# A minibinder against D-ribose pyranase

A phenylalanine stands out from a loop of D-ribose pyranase from Corynebacterium glutamicum, and two helices of a 66-residue minibinder gather around its ring. All structures here, and the direction of every change in binding, are computed predictions that no measurement has confirmed.

Target sequence: MKKSGLLNPDLCYAIARLGHTDTWAVADCGLPIPEHVEIIDLALVFGIPTFEQVLNALKPEVVVEGAVIAEGAPERIREMVDTDVEVVTHEELKAQLAECAFVIRTGETTAYANVIFKSGVAF

Starting binder sequence: QAKTSQEFWSSFGDHQARRLEAAGVTSESDPRYEEILQEHVEYWRPKLEEFMARQRAEAEAARRQQ

Here is the predicted structure of the unmutated complex.
């Protein structure tokens, strides 16, 4: 049993495989995700887990060098992202999902609460 | 009727987008934004309960076949 940190084995595996410049996302529960993109589905019920809960669990585990959010994203989502942020249309954000290594689906019900991260290097 | 979790949540999200578009709501600062989201969740709540009940019934049936 792991002592601390992420417990979900599929999520641990996905993060461990991230290379520099790979993209991945944290999404609200309703974001349409292309069929070929791996989904790590954490949604339990409406509102659980929240976007904030998932992002806070991920921050100590990942290195990011950029982020993309959609116009209309809640202000709280923008405030939680600790890297350079590019704002795009929601349609453009959805189009970029096709290139993501994986998408983490949360239980978040707030519209447009989605972030695409670009993987950085620890060194 | 959605067969998978992916299909269920995609239908939820597609319908949410249409609700916001029909109301002309494009920003969380619109006073109608929160009300529309709340109504949307309440509309879908019984559908989620039904979907989950079907998933439990299918899982139980599969165990009985083992």
């Amino acid at each position: 049993m792991k002592k601390s940190g992420l417990l979900n084995p599929d999520l641990c595996y996905a993060i461990a495989r991230l290379g520099h410049t790979d993209t991945w996302a944290v999404a609200d529960c309703g974001l349409p995700i292309p069929e070929h993109v791996e989904i790590i589905d954490l949604a339990l019920v409406f509102g659980i887990p929240t976007f904030e809960q998932v992002l806070n669990a991920l921050k100590p585990e990942v290195v990011v060098e950029g982020a993309v959010i959609a116009e209309g994203a809640p202000e709280r989502i923008r405030e939680m992202v600790d890297t350079d942020v590019e704002v795009v249309t929601h349609e453009e954000l959805k189009a970029q999902l096709a290139e993501c290594a994986f998408v983490i689906r949360t239980g978040e019900t707030t519209a447009y609460a989605n972030v695409i991260f670009k993987s950085g290097v620890a060194f | 009727q959605a067969k998978t979790s992916q299909e269920f949540w995609s239908s939820f999200g597609d319908h949410q987008a249409r609700r916001l578009e029909a109301a002309g709501v494009t920003s969380e600062s619109d006073p109608r934004y929160e009300e529309i989201l709340q109504e949307h969740v309440e509309y879908w709540r019984p559908k989620l309960e039904e979907f989950m009940a079907r998933q439990r019934a299918e899982a139980e049936a599969a165990r009985r076949q083992q």

Each design is made from the baseline, the best binder up to that point, and is compared with it. Mutations are always in the binder.

## The first helix beside target F46 and R105

Following W9E, the binder is predicted to bind more weakly. W9, on the first helix, lies against target C29, A43, F46 and R105. With glutamate the binder cannot be placed reliably, perhaps because a small, charged side chain cannot cover this largely nonpolar patch. W9 stays.

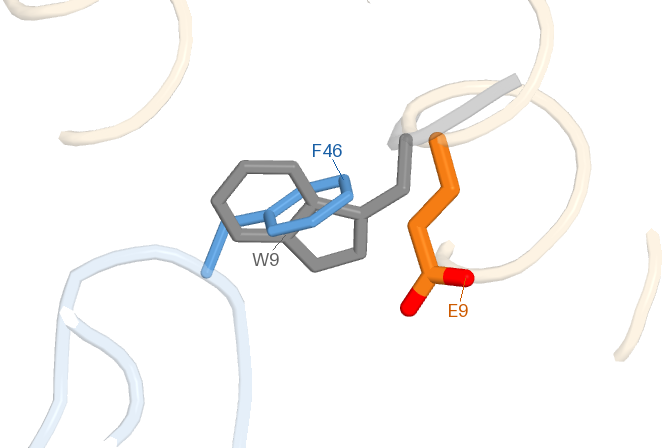
W9E near target F46, with the old binder laid onto the new pose, the old side chain gray, the new one orange and the target blue. Dashes in these pictures mark polar contacts in a single prediction; the discussion ignores those that don't recur across predictions.

Q6Y is expected to underperform the baseline. Binder Q6 rests on target I39 and hydrogen-bonds to target R105 and the I33 backbone. The tyrosine design has no dependable bound model, so its contacts cannot explain the loss, and it is set aside.

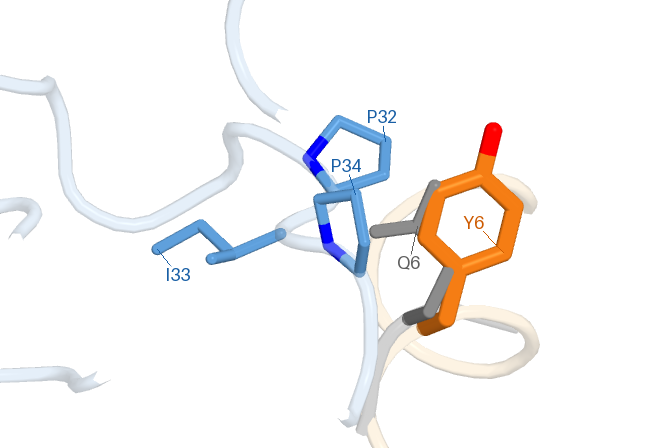
Q6Y near target P32, I33 and P34, with the old binder laid onto the new pose.

Predicted affinity following Q6N and S27G turns out far higher. The shorter amide of N6 keeps the glutamine's partners, while binder loop position 27 has no lasting target contact before or after. Binder S10 now meets target P32, and binder R45 meets target F46. Asparagine may draw the helix closer, or glycine may relax the loop, but neither mutation can be credited alone. Both enter the baseline.

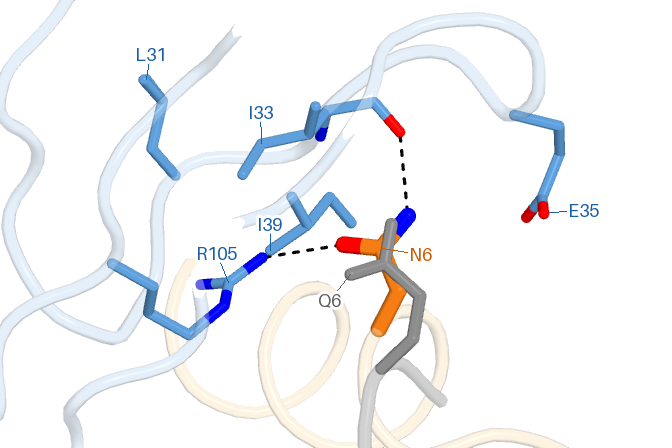
Q6N among target L31, I33, E35, I39 and R105.

## The target's T109 to Y112 loop and nearby helices

If Y33I is made, the binder is expected to bind far worse. Y33, on the second helix, touches target T110 and hydrogen-bonds to the backbone of target A111. Isoleucine leaves the binding position uncertain, possibly because its short, branched side chain cannot reach the loop as a ring does. The baseline stands.

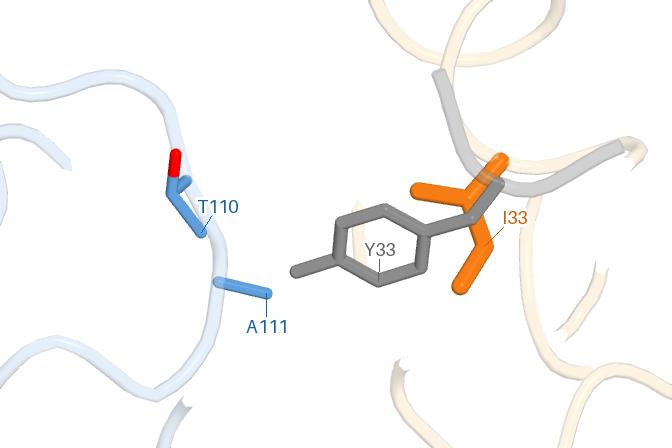
Y33I beside target T110 and A111.

In the model, A17E seems favorable to binding. Alanine at this first-helix position only grazes target Y112, whereas glutamate reaches target K94 and forms a salt bridge. It also approaches the like charge of target E91, so the added polar reach apparently outweighs some repulsion. A17E is carried forward.

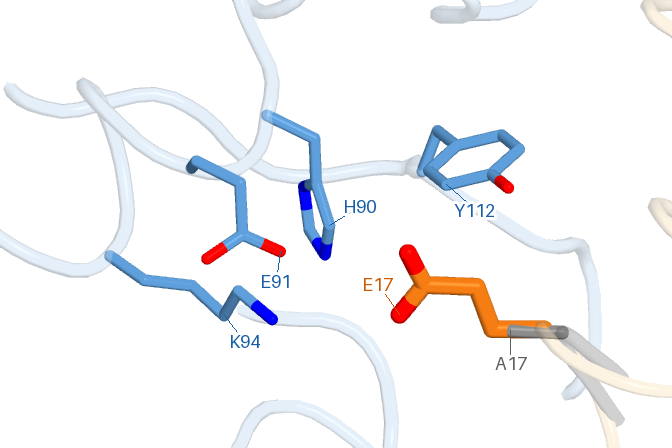
A17E with target H90, E91, K94 and Y112.

## The binder's loop and second helix

The E28I design is predicted to perform far worse than the baseline. In the binder's loop, E28 lies against target P74 and hydrogen-bonds to the backbone of target E75, at the start of a helix. Isoleucine keeps the proline contact but cannot make the bond, a likely source of the loss. Binder F12 also leaves target T109, and binder E7 moves away from the like charge of target E35. E28 stays.

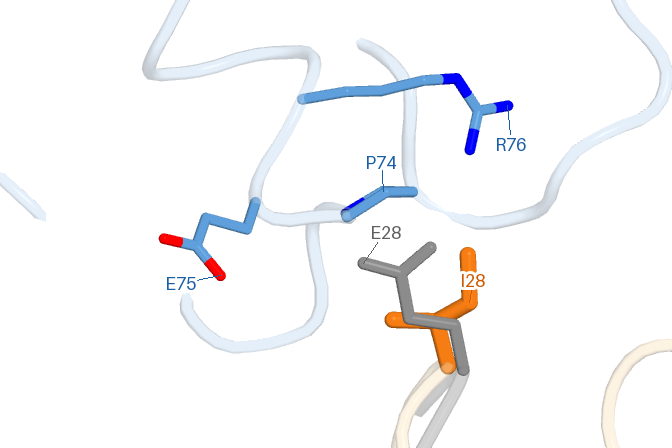
E28I beside target P74, E75 and R76.

Following W44M, the binder is modelled to bind about as strongly as before. In this baseline, W44 on the second helix only brushes target F46, and methionine does the same. The large ring seems to add little at this edge of the interface, and the baseline is unchanged.

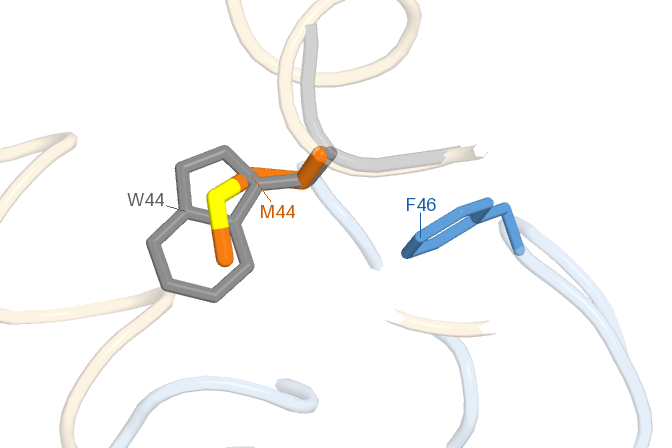
W44M next to target F46.

E28K underperforms the baseline by a wide predicted margin and is dropped. Lysine still meets target P74 but loses the bond to the target E75 backbone. The exposed NH groups at the start of a helix suit a negatively charged acceptor, which may explain why neither lysine nor isoleucine serves. Elsewhere, binder S5 gains a hydrogen bond to target D41, binder E17 trades target K94 for H90, and binder L37 leaves target T110.

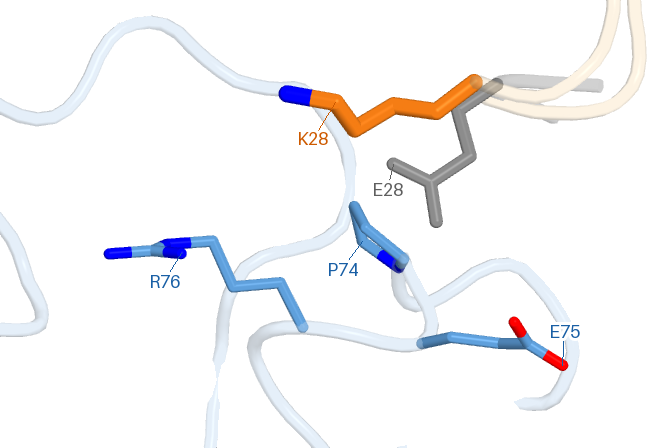
E28K beside target P74, E75 and R76.

## The rim and the central packing surface

Computed affinity following S10A and E17Y turns out lower. Binder A10 touches target P32 just as serine does. Binder Y17 gives up the salt bridge to target K94, instead hydrogen-bonding to target H90 and lying against H90 and Y112, while binder F12 loses target T109. The new ring contacts bring no net gain, though the loss cannot be assigned to either mutation. Neither is kept.

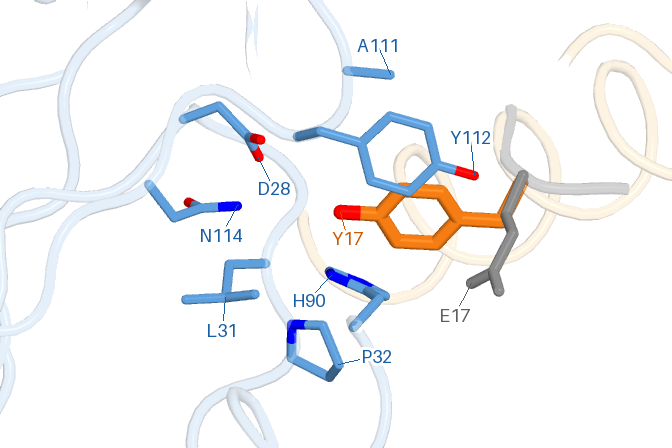
E17Y with target residues including H90, A111, Y112 and N114.

With L37Y, the binder is expected to bind far worse. L37, on the second helix, sits against target T110, whereas tyrosine contacts target T109 and hydrogen-bonds to it. Binder Y33 loses target T110, and binder E28 shifts onto that threonine and loses its bond to the target E75 backbone. The larger ring probably displaces its neighbors, at a cost its own hydrogen bond does not repay. L37 stays.

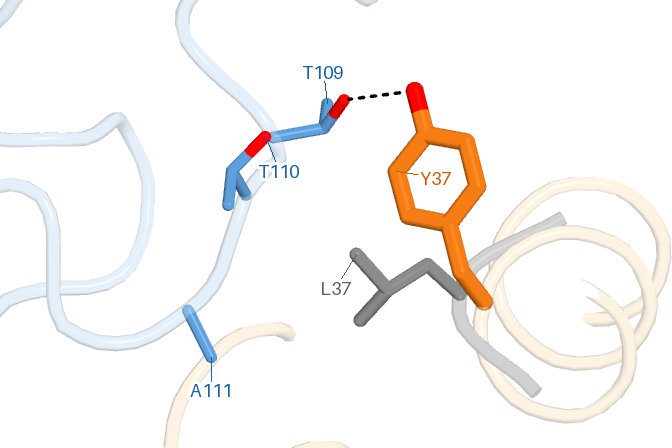
L37Y against target T109, T110 and A111.

The prediction suggests that W9Y is probably unfavorable to binding. Tyrosine preserves the contacts with target C29, F46 and R105 but no longer reaches A43, and binder W44 replaces binder R45 against target F46. A single ring may cover the patch less fully than tryptophan's fused rings. W9 is retained.

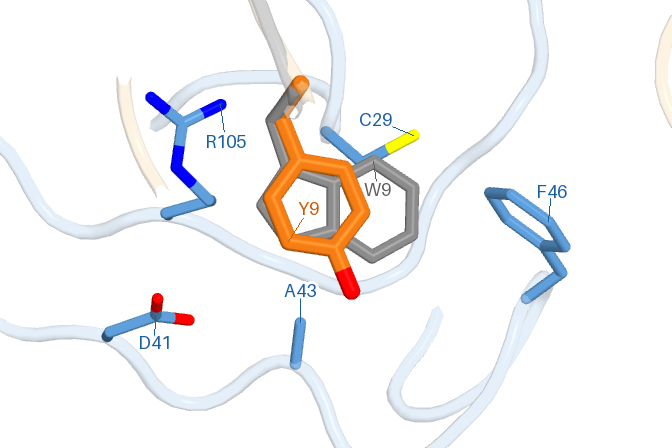
W9Y among target C29, D41, A43, F46 and R105.

The design with E28Q and R45F performs far worse than the baseline in the prediction. Binder Q28 keeps target P74 but lacks the bond to the E75 backbone, binder F45 meets target F46 as arginine does, and binder L37 loses target T110. The result fits a need for the carboxylate at position 28, although R45F may contribute. The pair is set aside.

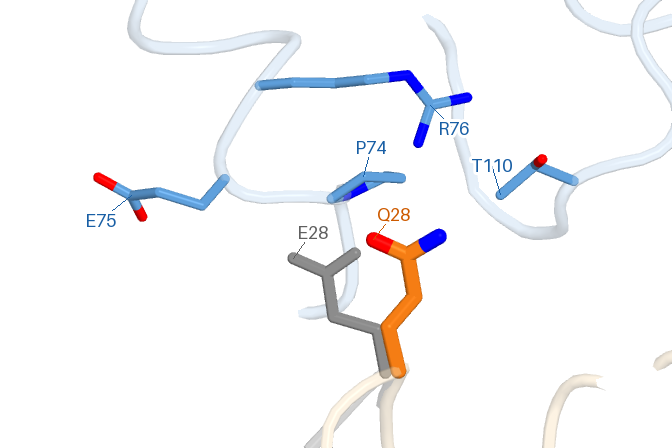
E28Q with target P74, E75, R76 and T110.

Following W9R, predicted binding is weaker. Arginine forms a salt bridge with target D41 but lies against the like-charged target R105 and gives up C29, A43 and F46. Binder F12 and R45 also lose target T109 and F46, respectively. An ion pair appears to be a poor exchange for broad aromatic packing here, and W9 stays.

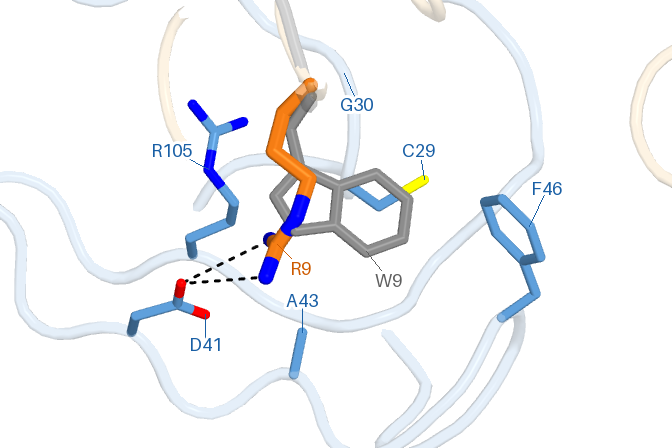
W9R among target C29, D41, A43, F46 and R105.

## Along target T109 and T110

Y33F is predicted to outperform the baseline. In this comparison binder Y33 touches only target T110, without its earlier backbone hydrogen bond, whereas phenylalanine lies across target T110, A111 and Y112. Binder F12 loses target T109. Removing a hydroxyl that has no steady partner may let the ring settle into the loop, and the contrast with isoleucine suggests that the ring is the useful part. Y33F joins the baseline.

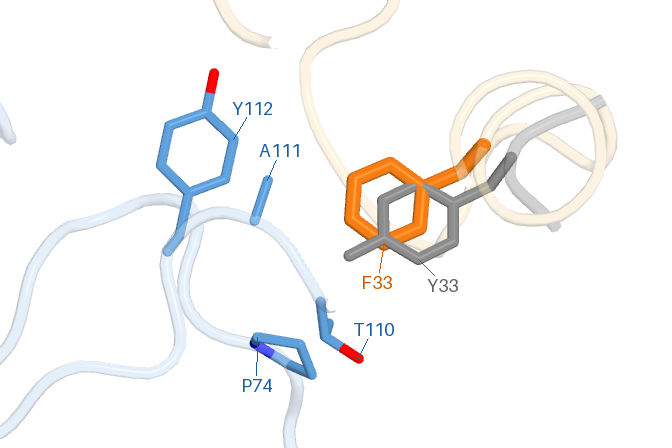
Y33F with target P74, T110, A111 and Y112.

Modelled affinity following F12V and L37Q is lower. On the first helix, valine keeps target F46 but loses the contact F12 makes with target C29. Binder Q37 touches and hydrogen-bonds to target T109 and T110, where leucine simply rests on T110. Binder F33 gains target P74, and binder W44 replaces R45 against target F46. Lost nonpolar bulk may outweigh the new bonds, but this design does not separate the mutations. Neither is kept.

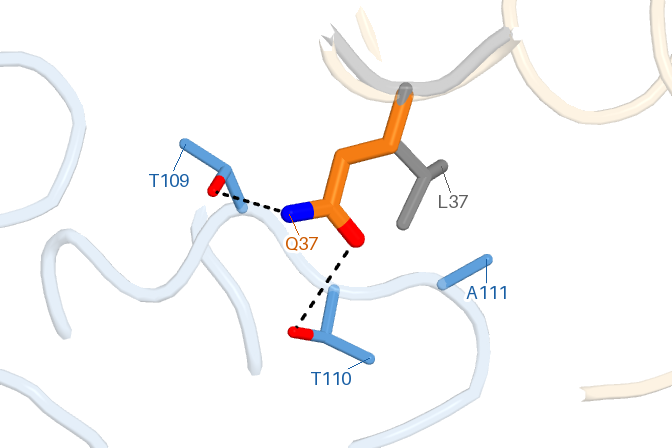
L37Q against target T109, T110 and A111.

## The face of the first helix and the binder's loop

If N6Y is made, the binder is expected to bind about equally well. Tyrosine retains target I39 and the bond to the I33 backbone, exchanging the bond to target R105 for contact with E35. Packing shifts elsewhere, with binder F12, W44 and L48 gaining contacts as S10 and R45 lose theirs. Since tyrosine here is predicted to weaken the starting binder, its acceptance seems to depend on the surrounding sequence. N6 stays.

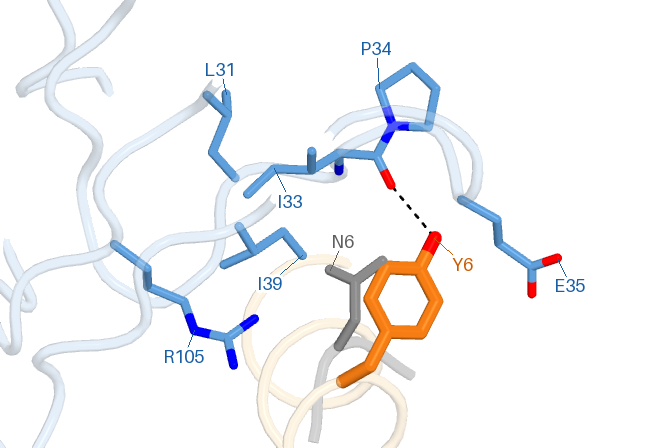
N6Y among target I33, P34, E35, I39 and R105.

Placed in the baseline together, G13H and E28H seem strongly unfavorable to predicted binding. Binder G13 only just reaches target G30, and binder E28 holds target P74 and the E75 backbone. With the histidines, no trustworthy bound arrangement emerges. Crowding at position 13 and loss of the carboxylate are both plausible causes, and the pair is dropped.

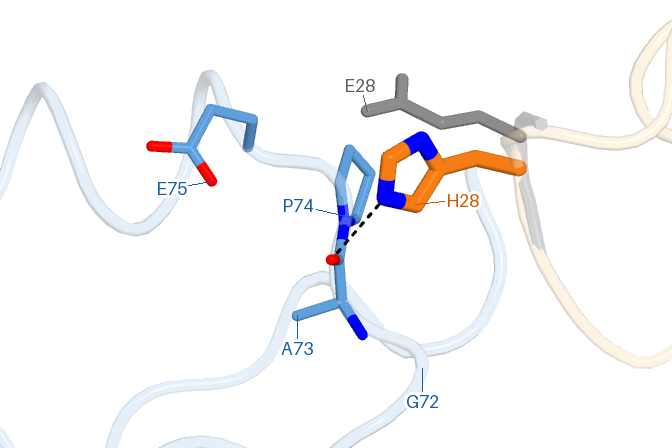
E28H near target G72, A73, P74 and E75.

The F12L design is computed to perform worse than the baseline. Like valine, leucine keeps target F46 and loses C29, which suggests that spanning them takes the length of the phenyl ring. Binder E17 gains packing and a hydrogen bond with target H90, apparently without making up the difference. F12 stays.

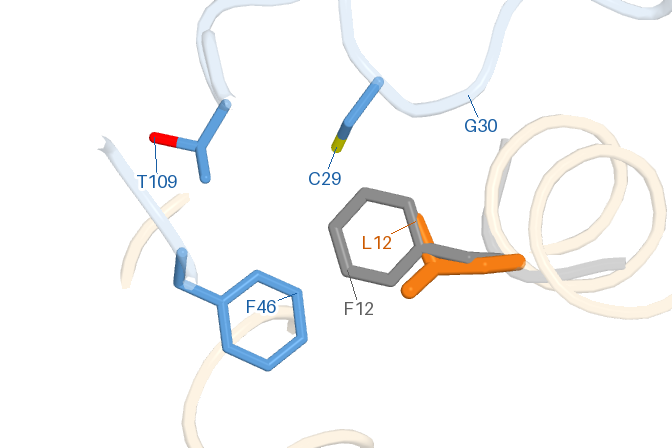
F12L with target C29, G30, F46 and T109.

Following E17T, the binder is predicted to bind about as strongly as before. Threonine makes only glancing contact with target H90 and Y112, giving up both the salt bridge to target K94 and the repulsion from target E91. These changes may offset each other, so the salt bridge need not be why glutamate ranks above alanine. E17 remains.

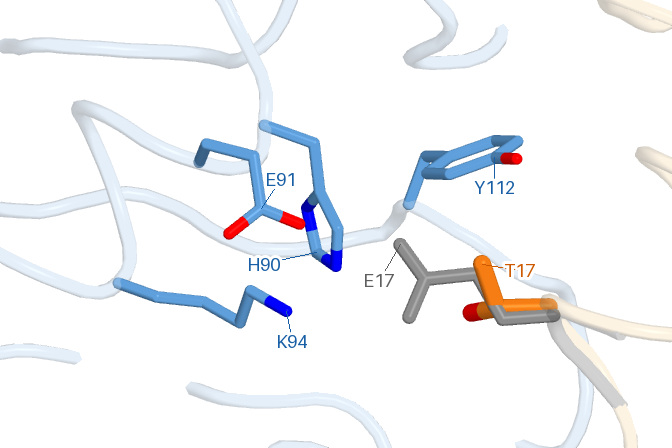
E17T with target H90, E91, K94 and Y112.

## The whole interface

The best design of the series carries Q6N, A17E, S27G and Y33F. It is predicted to bind far better than the starting binder, and its interface is modelled with confidence.

Final binder sequence: QAKTSNEFWSSFGDHQERRLEAAGVTGESDPRFEEILQEHVEYWRPKLEEFMARQRAEAEAARRQQ

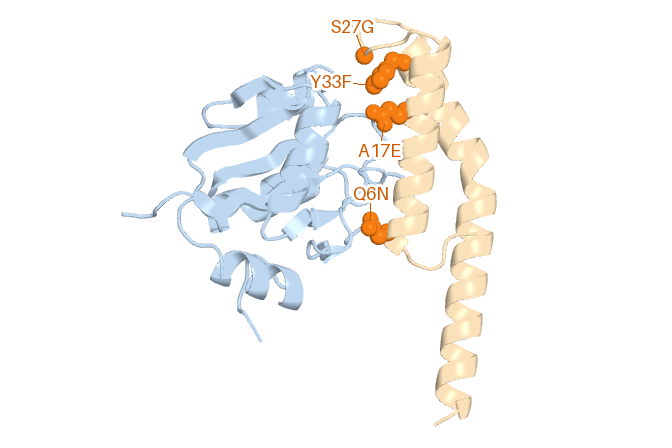
The final complex, with the target pale blue, the binder pale orange and the side chains that differ from the start as orange spheres.

The predictions favor a large aromatic center, with binder W9 and F12 covering target C29 and F46, and binder V41, R45 and L48 also surrounding F46. Along the target's T109 to Y112 loop they favor phenylalanine at binder position 33 and leucine at 37. Binder Q16 and L20 also contact that loop but are not varied.

Among the polar positions, the clearest preference is for glutamate at binder position 28, bonded to the backbone of target E75. Asparagine at binder position 6, which joins the target's I33 backbone and R105, is favored in combination with glycine at 27, although tyrosine at 6 does about as well in the final background. The binder's rim is more tolerant, accepting glutamate or threonine at 17 and tryptophan or methionine at 44.

In the binder, the predictions disfavor charge at position 9, smaller aliphatic side chains at 12 or 33, a bulky tyrosine at 37, and loss of the carboxylate at 28. On this surface, a new hydrogen bond or salt bridge is not expected to help if it costs the central packing or the bond to the target E75 backbone.